# Nanobody variants against a peptidase C39-like protein

The target was a peptidase C39-like family protein from Actinomycetes, possibly a single domain of it.

Target sequence: MIAPDGLPWGRLKQPDRLSCGAAVLVVARMLSDEVYAGRVLPRFAEEVLATHREVVGWWPRALGTPPWALLRHLPGRHRLTRPDFAAVLAAAEHDPVPVYVGTRVLPRHVVLVVAAAHGTWVVYDPARGGLVTVDAEQHAQDRLPFGRWHHAWWALVPRATPGARPRTR

Starting nanobody: ELQLVESGGGLVQAGGSLTVSCAASGDTGNIILMGWSRQAPGKERELVAEIDSEGMTEWADTVKGRFTISRDNAKNTLYLQMNSLKPEDTAMYYCAALRIRDVEFEFHWGQGTQVTVSG

A model of the two together, with the target as the first chain:
């Protein structure tokens, strides 16, 4: 497991417009598997493109990497939920949380909440290849800072393994 | 219950045109995306075109510039206008709809309409 500030976030830009969800998936795997991270980091773009081809079906194209593809392929079990700010903030203290963003009509992009800091989400945005913060007001007012994608659609919140007890780092 | 019924398929000469349609009925709320796929004998199903609830479209490279997708929201009907048809376009054409309710996704498919391009 790599700590969030242990990755060179500025080098982790998605290689094309369609691969944001695949980039989120690769980064989530890197955060959970140090051996994988070491192997993939020098060839991040190649791994993202290969992952995209592996996990994305023929339809729909409009959703890019659909939520069911991320649910199926993310390390650990997740559930699809409404993107409640506080719930995602709490989950992000322990595990990264994918969040779908877009217009008020359609989800268009995927980002990864990699930490909680001072009541904010710390978010990896694969379109920029970097981190940005989101506060509760930006979320509540549909003013998310992801280009044109101001609205949060869904979060993929990690599930605890039945019978397991979480441990502090 | 959402139902999708395709119509308008048939036999057409190469170079010709044909319009297929897909009527949506029943519970038509919350459809955020509709589209056309096709499956030729011995081949995998492939996307032809899709249109979202904001009117944005995507096409397969093989049909781009020859096919037009459109939707009549008042009639809940999806259209695919196919021009400059080629024998390679011969396939069963399927209408699809994606409905999103909160955190639930529902895929709906029609039974298909056959398009056969001769010559």
């Amino acid at each position: 497991m790599i700590a969030p500030d242990g990755l060179p976030w500025g080098r982790l830009k998605q290689p094309d417009r369609l691969s944001c969800g695949a980039a989120v998936l690769v980064v989530a795997r890197m955060l959970s598997d140090e051996v994988y991270a070491g192997r993939v980091l020098p060839r991040f773009a190649e791994e993202v493109l290969a992952t995209h081809r592996e996990v994305v079906g023929w339809w729909p194209r409009a959703l890019g990497t659909p939520p069911w593809a991320l649910l199926r392929h993310l390390p650990g079990r997740h559930r699809l939920t409404r993107p409640d700010f506080a719930a995602v903030l709490a989950a992000a203290e322990h595990d990264p949380v994918p969040v779908y963003v877009g217009t008020r009509v359609l989800p268009r992009h995927v980002v990864l909440v990699v930490a909680a800091a001072h009541g904010t989400w710390v978010v990896y945005d694969p379109a920029r290849g970097g981190l940005v913060t989101v506060d509760a007001e930006q979320h509540a007012q549909d003013r998310l800072p992801f280009g044109r994608w101001h609205h949060a659609w869904w979060a993929l919140v990690p599930r605890a393994t039945p019978g397991a007890r979480p441990r502090t780092r | 219950e959402l139902q999708l019924v395709e119509s308008g398929g048939g036999l057409v000469q190469a170079g010709g045109s044909l319009t297929v349609s897909c009527a949506a009925s029943g519970d038509t709320g919350n459809i955020i995306l509709m589209g056309w796929s096709r499956q030729a004998p011995g081949k995998e199903r492939e996307l032809v075109a899709e249109i979202d609830s904001e009117g944005m479209t995507e096409w397969a490279d093989t049909v781009k510039g020859r096919f037009t997708i459109s939707r009549d929201n008042a009639k809940n009907t999806l259209y695919l206008q196919m021009n400059s048809l080629k024998p390679e376009d011969t396939a069963m054409y399927y209408c699809a709809a994606l409905r999103i309710r909160d955190v639930e996704f529902e895929f709906h498919w029609g039974q298909g309409t056959q398009v056969t391009v001769s010559g």

The site on the target comprised a tryptophan-rich stretch from Trp58 to Trp68, a segment from Thr103 to Arg108, and strand residues including Leu80 and Trp154. Numbering is sequential along each chain and follows no antibody scheme. All structures, gains and losses described here were computed, not measured. Each step modified the best design so far and was compared with it.

## Step 1: M56D and F107Y

Binder Met56 in CDR2 grazed target Arg108, and Phe107 in CDR3 rested against target Trp59 and Trp68. Predicted affinity fell sharply, and no reliable complex emerged. A hydroxyl among the tryptophans or the added negative charge may have been responsible.

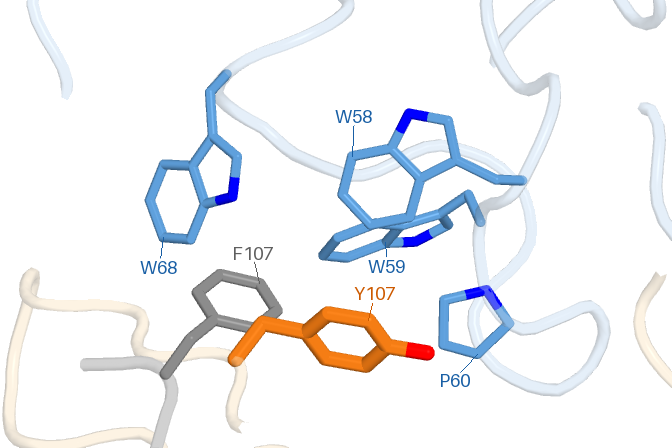
F107Y near target Trp58, Trp59, Pro60 and Trp68, with the old side chain gray, the new one orange and target residues blue. The close-ups each come from a single predicted structure, whose polar contacts are dashed; the description keeps to bonds found in a majority of the models.

## Step 2: E50D and F105Y

Binder Glu50 in CDR2 hydrogen-bonded to target Trp59 and the backbone of Arg61 and Ala62. In CDR3, Phe105 lay among target Pro67, Trp68, Leu80 and Trp154. The pair was predicted to be severely damaging, and the nanobody could not be placed confidently. Aspartate may have lacked reach, while tyrosine may have buried a hydroxyl in nonpolar surroundings.

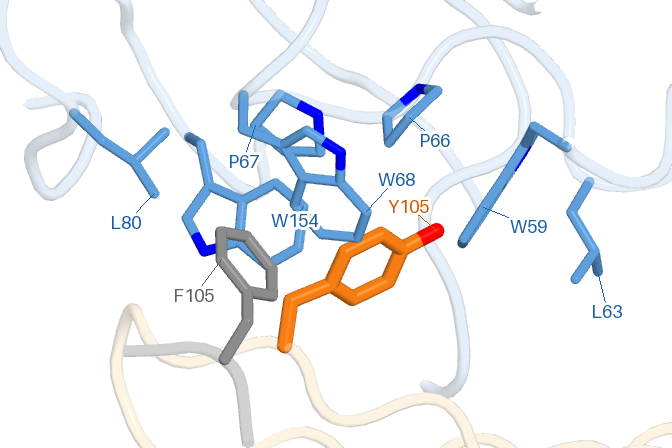
F105Y with target Pro67, Trp68, Leu80 and Trp154.

## Step 3: L33V

In CDR1, binder Leu33 contacted target Trp59, Pro60 and Ala62. Valine made a poorer predicted binder. It touched target Leu63 instead, framework Ser37 and Arg45 lost target Trp58, and binder Glu50 lost its hydrogen bond to target Trp59. The shorter, beta-branched side chain probably altered how the nanobody sat.

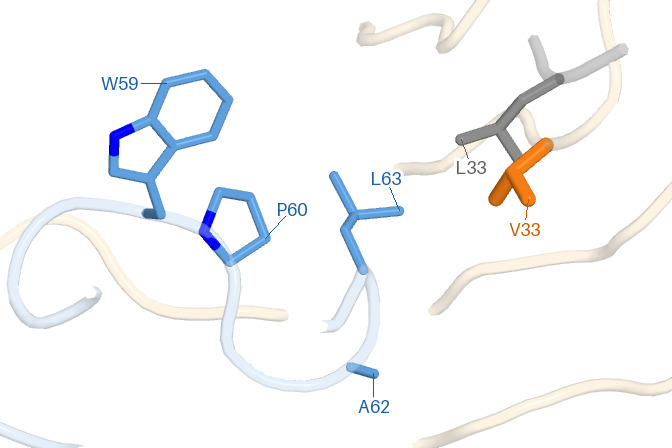
L33V with target Trp59, Pro60, Ala62 and Leu63.

## Step 4: S53I and F105G

Binder Ser53 in CDR2 only brushed target Val105, whereas binder Phe105 occupied the hydrophobic patch around target Trp68. The variant was far less likely to bind, by the model, and its placement was uncertain. Removing the ring plausibly left a cavity, although isoleucine could also have crowded CDR2.

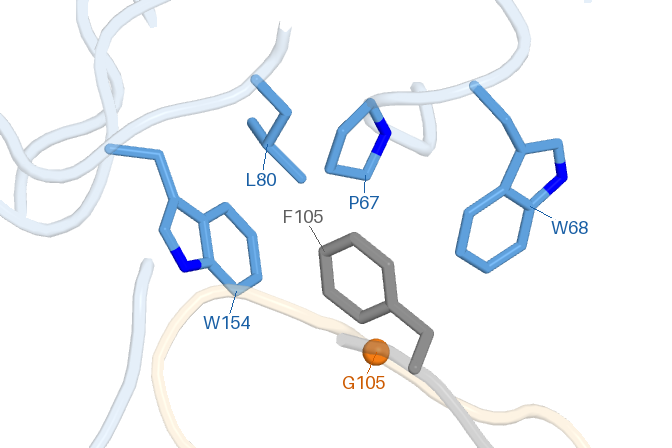
F105G with target Pro67, Trp68, Leu80 and Trp154.

## Step 5: E54F and F105V

Binder Glu54 in CDR2 formed a salt bridge with target Arg108 and a hydrogen bond with target Thr103. It was replaced along with Phe105, the binder's ring in the hydrophobic patch. The result was far inferior by the score, with no dependable binding mode. Phenylalanine can form neither polar bond and valine fills less space, so either loss could have mattered.

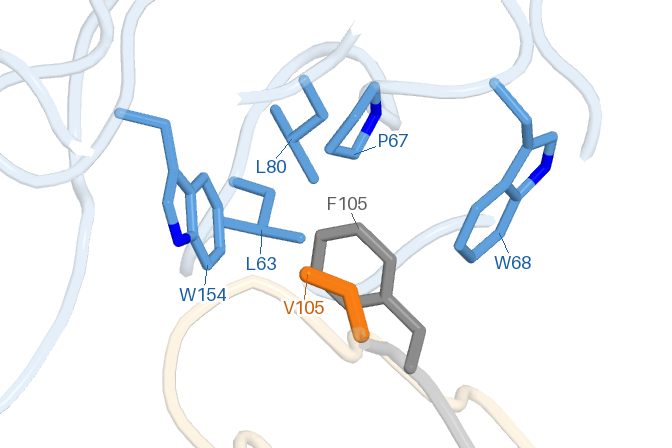
F105V with target Leu63, Pro67, Trp68, Leu80 and Trp154.

## Step 6: E50F and F105M

These changes replaced the binder carboxylate that held the target's Arg61 and Ala62 backbone, and the ring beside target Trp68 and Trp154. Predicted affinity fell, and the complex was poorly defined. Lost hydrogen bonds were one possible cause, and flexible methionine standing in for a flat ring was another.

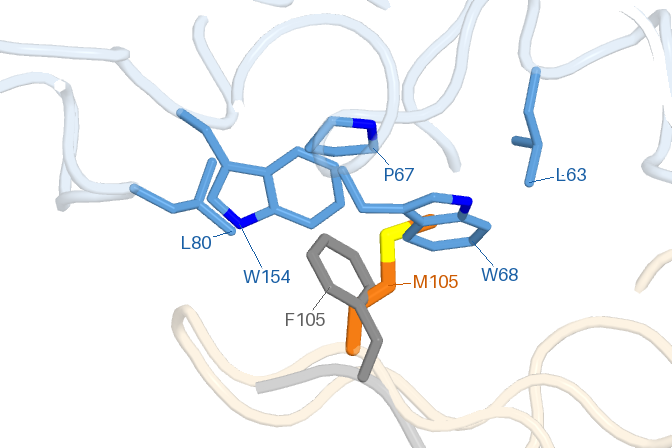
F105M with target Leu63, Pro67, Trp68, Leu80 and Trp154.

## Step 7: S53A and E58Y

In CDR2, binder Ser53 lightly touched target Val105, and Glu58 lay against target Arg61. Together the changes were predicted to be advantageous, and both were carried forward. Tyr58 contacted target Arg61 and Ala62, while Ala53 stayed peripheral. Binder Glu50 gained target Pro60, and binder Leu33 lost target Ala62. The broad tyrosine ring may have improved packing, but its effect was not isolated.

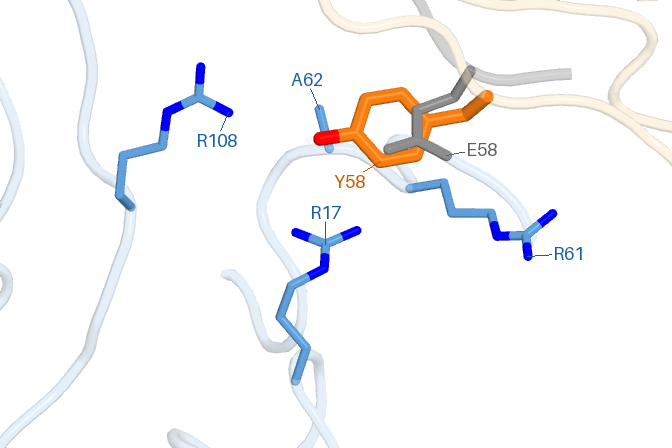
E58Y with target Arg17, Arg61, Ala62 and Arg108.

## Step 8: I100K

Binder Ile100 in CDR3 leaned on target Trp154. With lysine there, predicted affinity dropped steeply and no trustworthy arrangement was found. This spot probably required nonpolar packing and could not accommodate a charge.

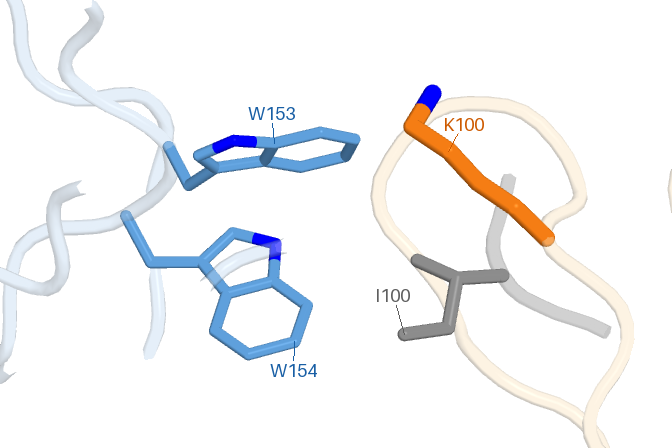
I100K with target Trp153 and Trp154.

## Step 9: E54Q

Besides bonding to target Thr103 and Arg108, binder Glu54 contacted target Val105 and Leu106. Glutamine gave a much poorer predicted binder that could not be positioned reliably. Because it is similar in size but neutral, the result pointed to the salt bridge with Arg108 as important.

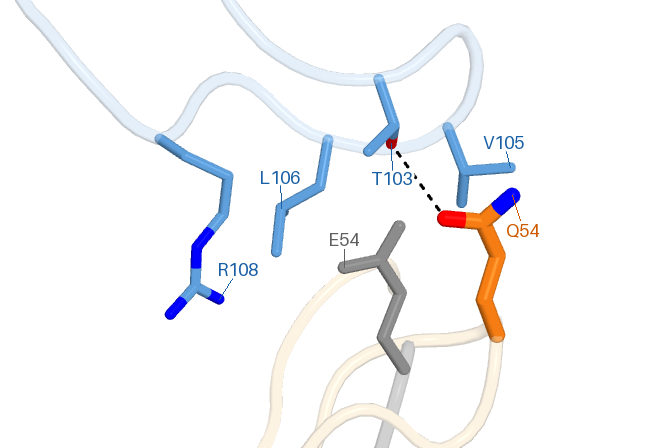
E54Q with target Thr103, Val105, Leu106 and Arg108.

## Step 10: V103Y and F105Y

In CDR3, binder Val103 lay along target Leu80, Thr81 and Arg82, next to the patch filled by binder Phe105. By the model, the double tyrosine variant was much less likely to bind. Its contacts were uncertain, but extra bulk or a buried hydroxyl at either position may have prevented a close fit.

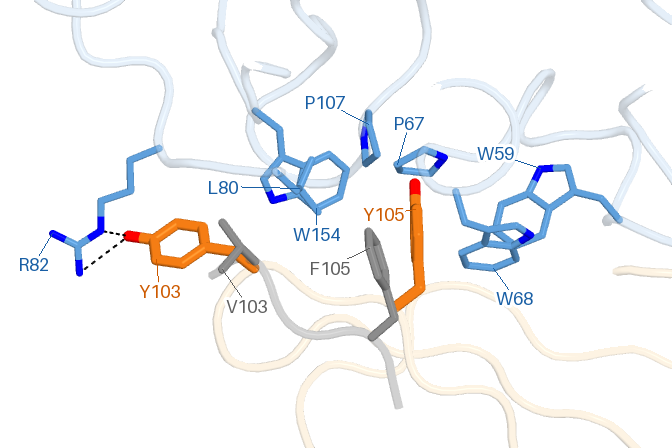
F105Y and V103Y with target Pro67, Trp68, Leu80, Arg82 and Trp154.

## Step 11: L33R and D52Y

Binder Leu33 touched target Trp59 and Pro60, while Asp52 in CDR2 contacted target Leu106 and formed a salt bridge with target Arg108. The combination was predicted to be highly damaging and yielded no credible complex. It put a charge at a nonpolar contact and removed a partner of Arg108, either of which could explain the decline.

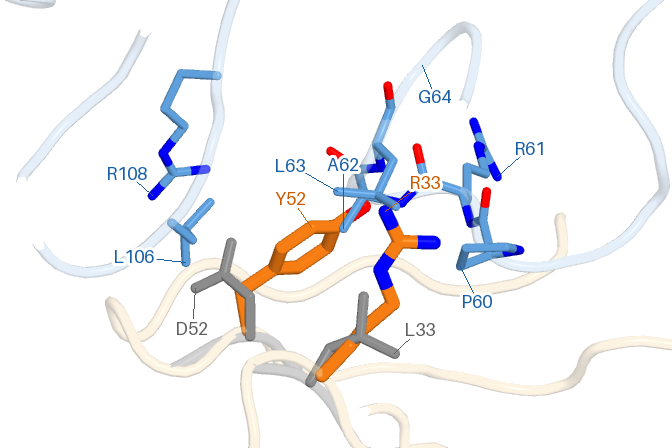
L33R and D52Y, laid onto the earlier design's pose, with target Pro60, Ala62, Leu106 and Arg108.

## Step 12: I32H and F107R

Binder Ile32 in CDR1 met target Leu106, and binder Phe107 met target Trp59 and Trp68. The variant was superior by the score and became the best design so far. Both new residues kept those partners. Binder Leu98 gained target Leu63 and binder Ile100 gained target Pro107 and Trp153, although binder Glu50 lost its hydrogen bond to target Trp59. Arginine can form cation–π interactions with tryptophan, which may have helped, as may the wider CDR3 packing. Neither change was tested alone.

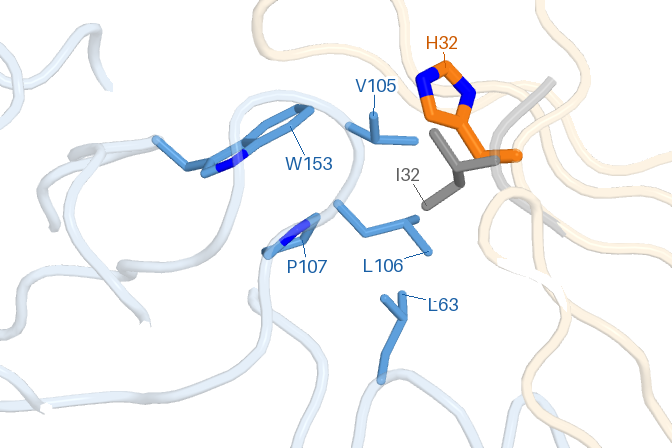
I32H with target Leu63, Val105, Leu106, Pro107 and Trp153.

## Step 13: E50D and Y58H

Binder Glu50 bonded to the backbone of target Arg61 and Ala62. Binder Tyr58 touched both residues and by now also hydrogen-bonded to target Arg108. A large fall in predicted affinity followed. Asp50 kept the backbone bond to Arg61 only, and His58 reached target Leu18 but lacked the Arg108 bond. The binder's own Trp59 also lost a backbone bond to target Arg61. New packing elsewhere apparently could not offset the thinner hydrogen-bond network.

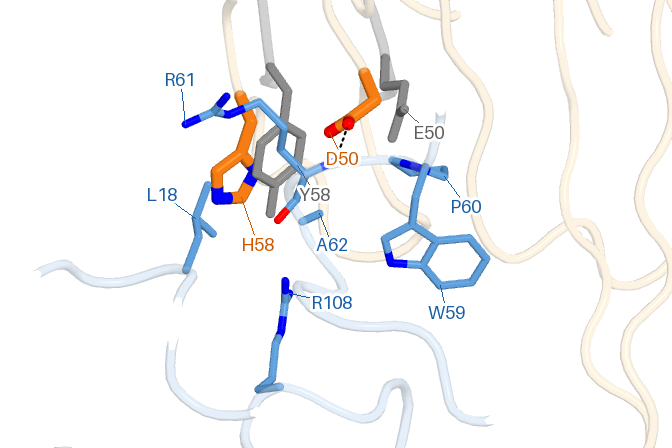
E50D and Y58H with target Leu18, Pro60, Arg61, Ala62 and Arg108.

## Step 14: D102G

Binder Asp102 in CDR3 made a salt bridge with target Arg82 and a backbone hydrogen bond to target Trp154. Predicted affinity rose with glycine, and the change was kept. The backbone bond survived, the Arg82 interaction vanished and nothing new formed, so the contacts did not explain the gain. Glycine may have eased strain in the loop.

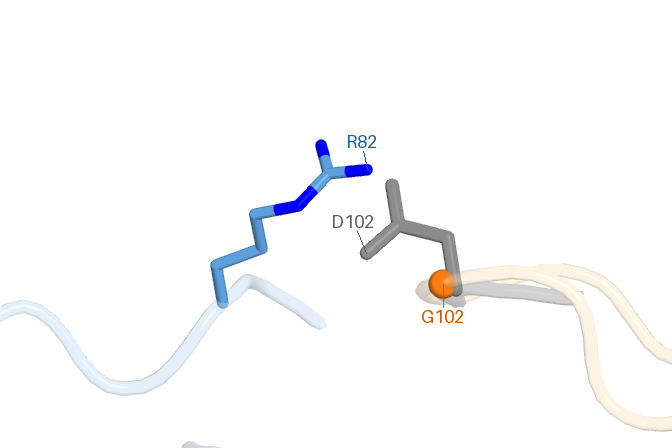
D102G with target Arg82.

## Step 15: E54L and Y58S

Binder Glu54 and Tyr58 both bonded to target Arg108, with the former also engaging target Thr103 and the latter covering target Arg61 and Ala62. Replacing them produced a far poorer predicted binder. Leu54 retained only target Val105, Ser58 scarcely reached target Arg61, and CDR1 contacts rearranged. The loss of polar partners for Arg108 was a likely cause.

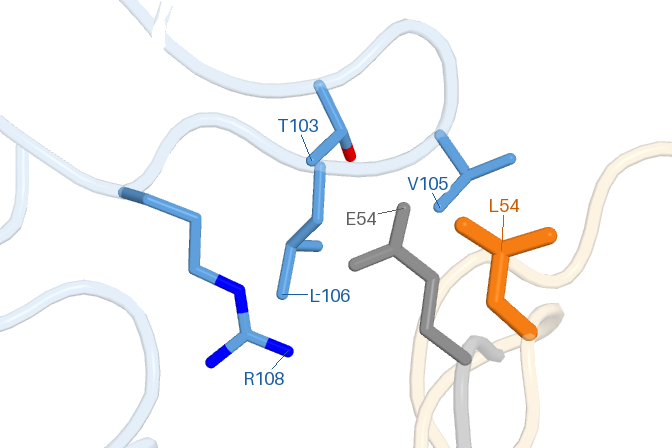
E54L with target Thr103, Val105, Leu106 and Arg108.

## The design with I32H, S53A, E58Y, D102G and F107R

The best design overall came from step 14. It was far superior to the start by the score, and its interface was modelled with confidence.

Final sequence: ELQLVESGGGLVQAGGSLTVSCAASGDTGNIHLMGWSRQAPGKERELVAEIDAEGMTYWADTVKGRFTISRDNAKNTLYLQMNSLKPEDTAMYYCAALRIRGVEFERHWGQGTQVTVSG

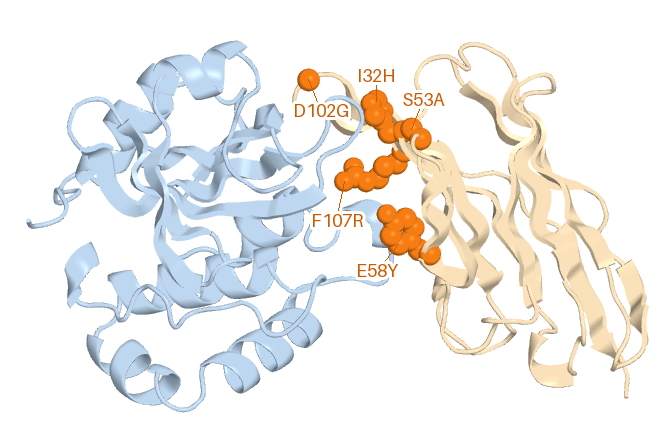
The whole final complex, with the target pale blue, the binder pale orange and side chains that differ from the start as orange spheres.

## What the target wants from a binder

In CDR2, the predictions favored acidic residues facing target Arg108. The evidence was clearest for binder Glu54, where even glutamine was strongly disfavored, while Asp52 was changed only in a pair. Paired changes also suggested keeping Glu50, long enough to reach the target backbone at Arg61 and Ala62, and tyrosine at binder position 58.

Elsewhere the predictions favored hydrophobic packing: binder Leu33 on target Pro60, binder Ile100 on target Trp153 and Trp154, and binder Phe105 among target Pro67, Trp68, Leu80 and Trp154. Every variant lacking Phe105 fared worse, though each carried a second change. Glycine was preferred to aspartate at binder position 102, and His32 with Arg107 was favored as a pair.

The predictions argued against neutralizing the acids near target Arg108, shortening binder residues 33 or 50, placing lysine at binder position 100, or replacing the binder's Phe105 ring.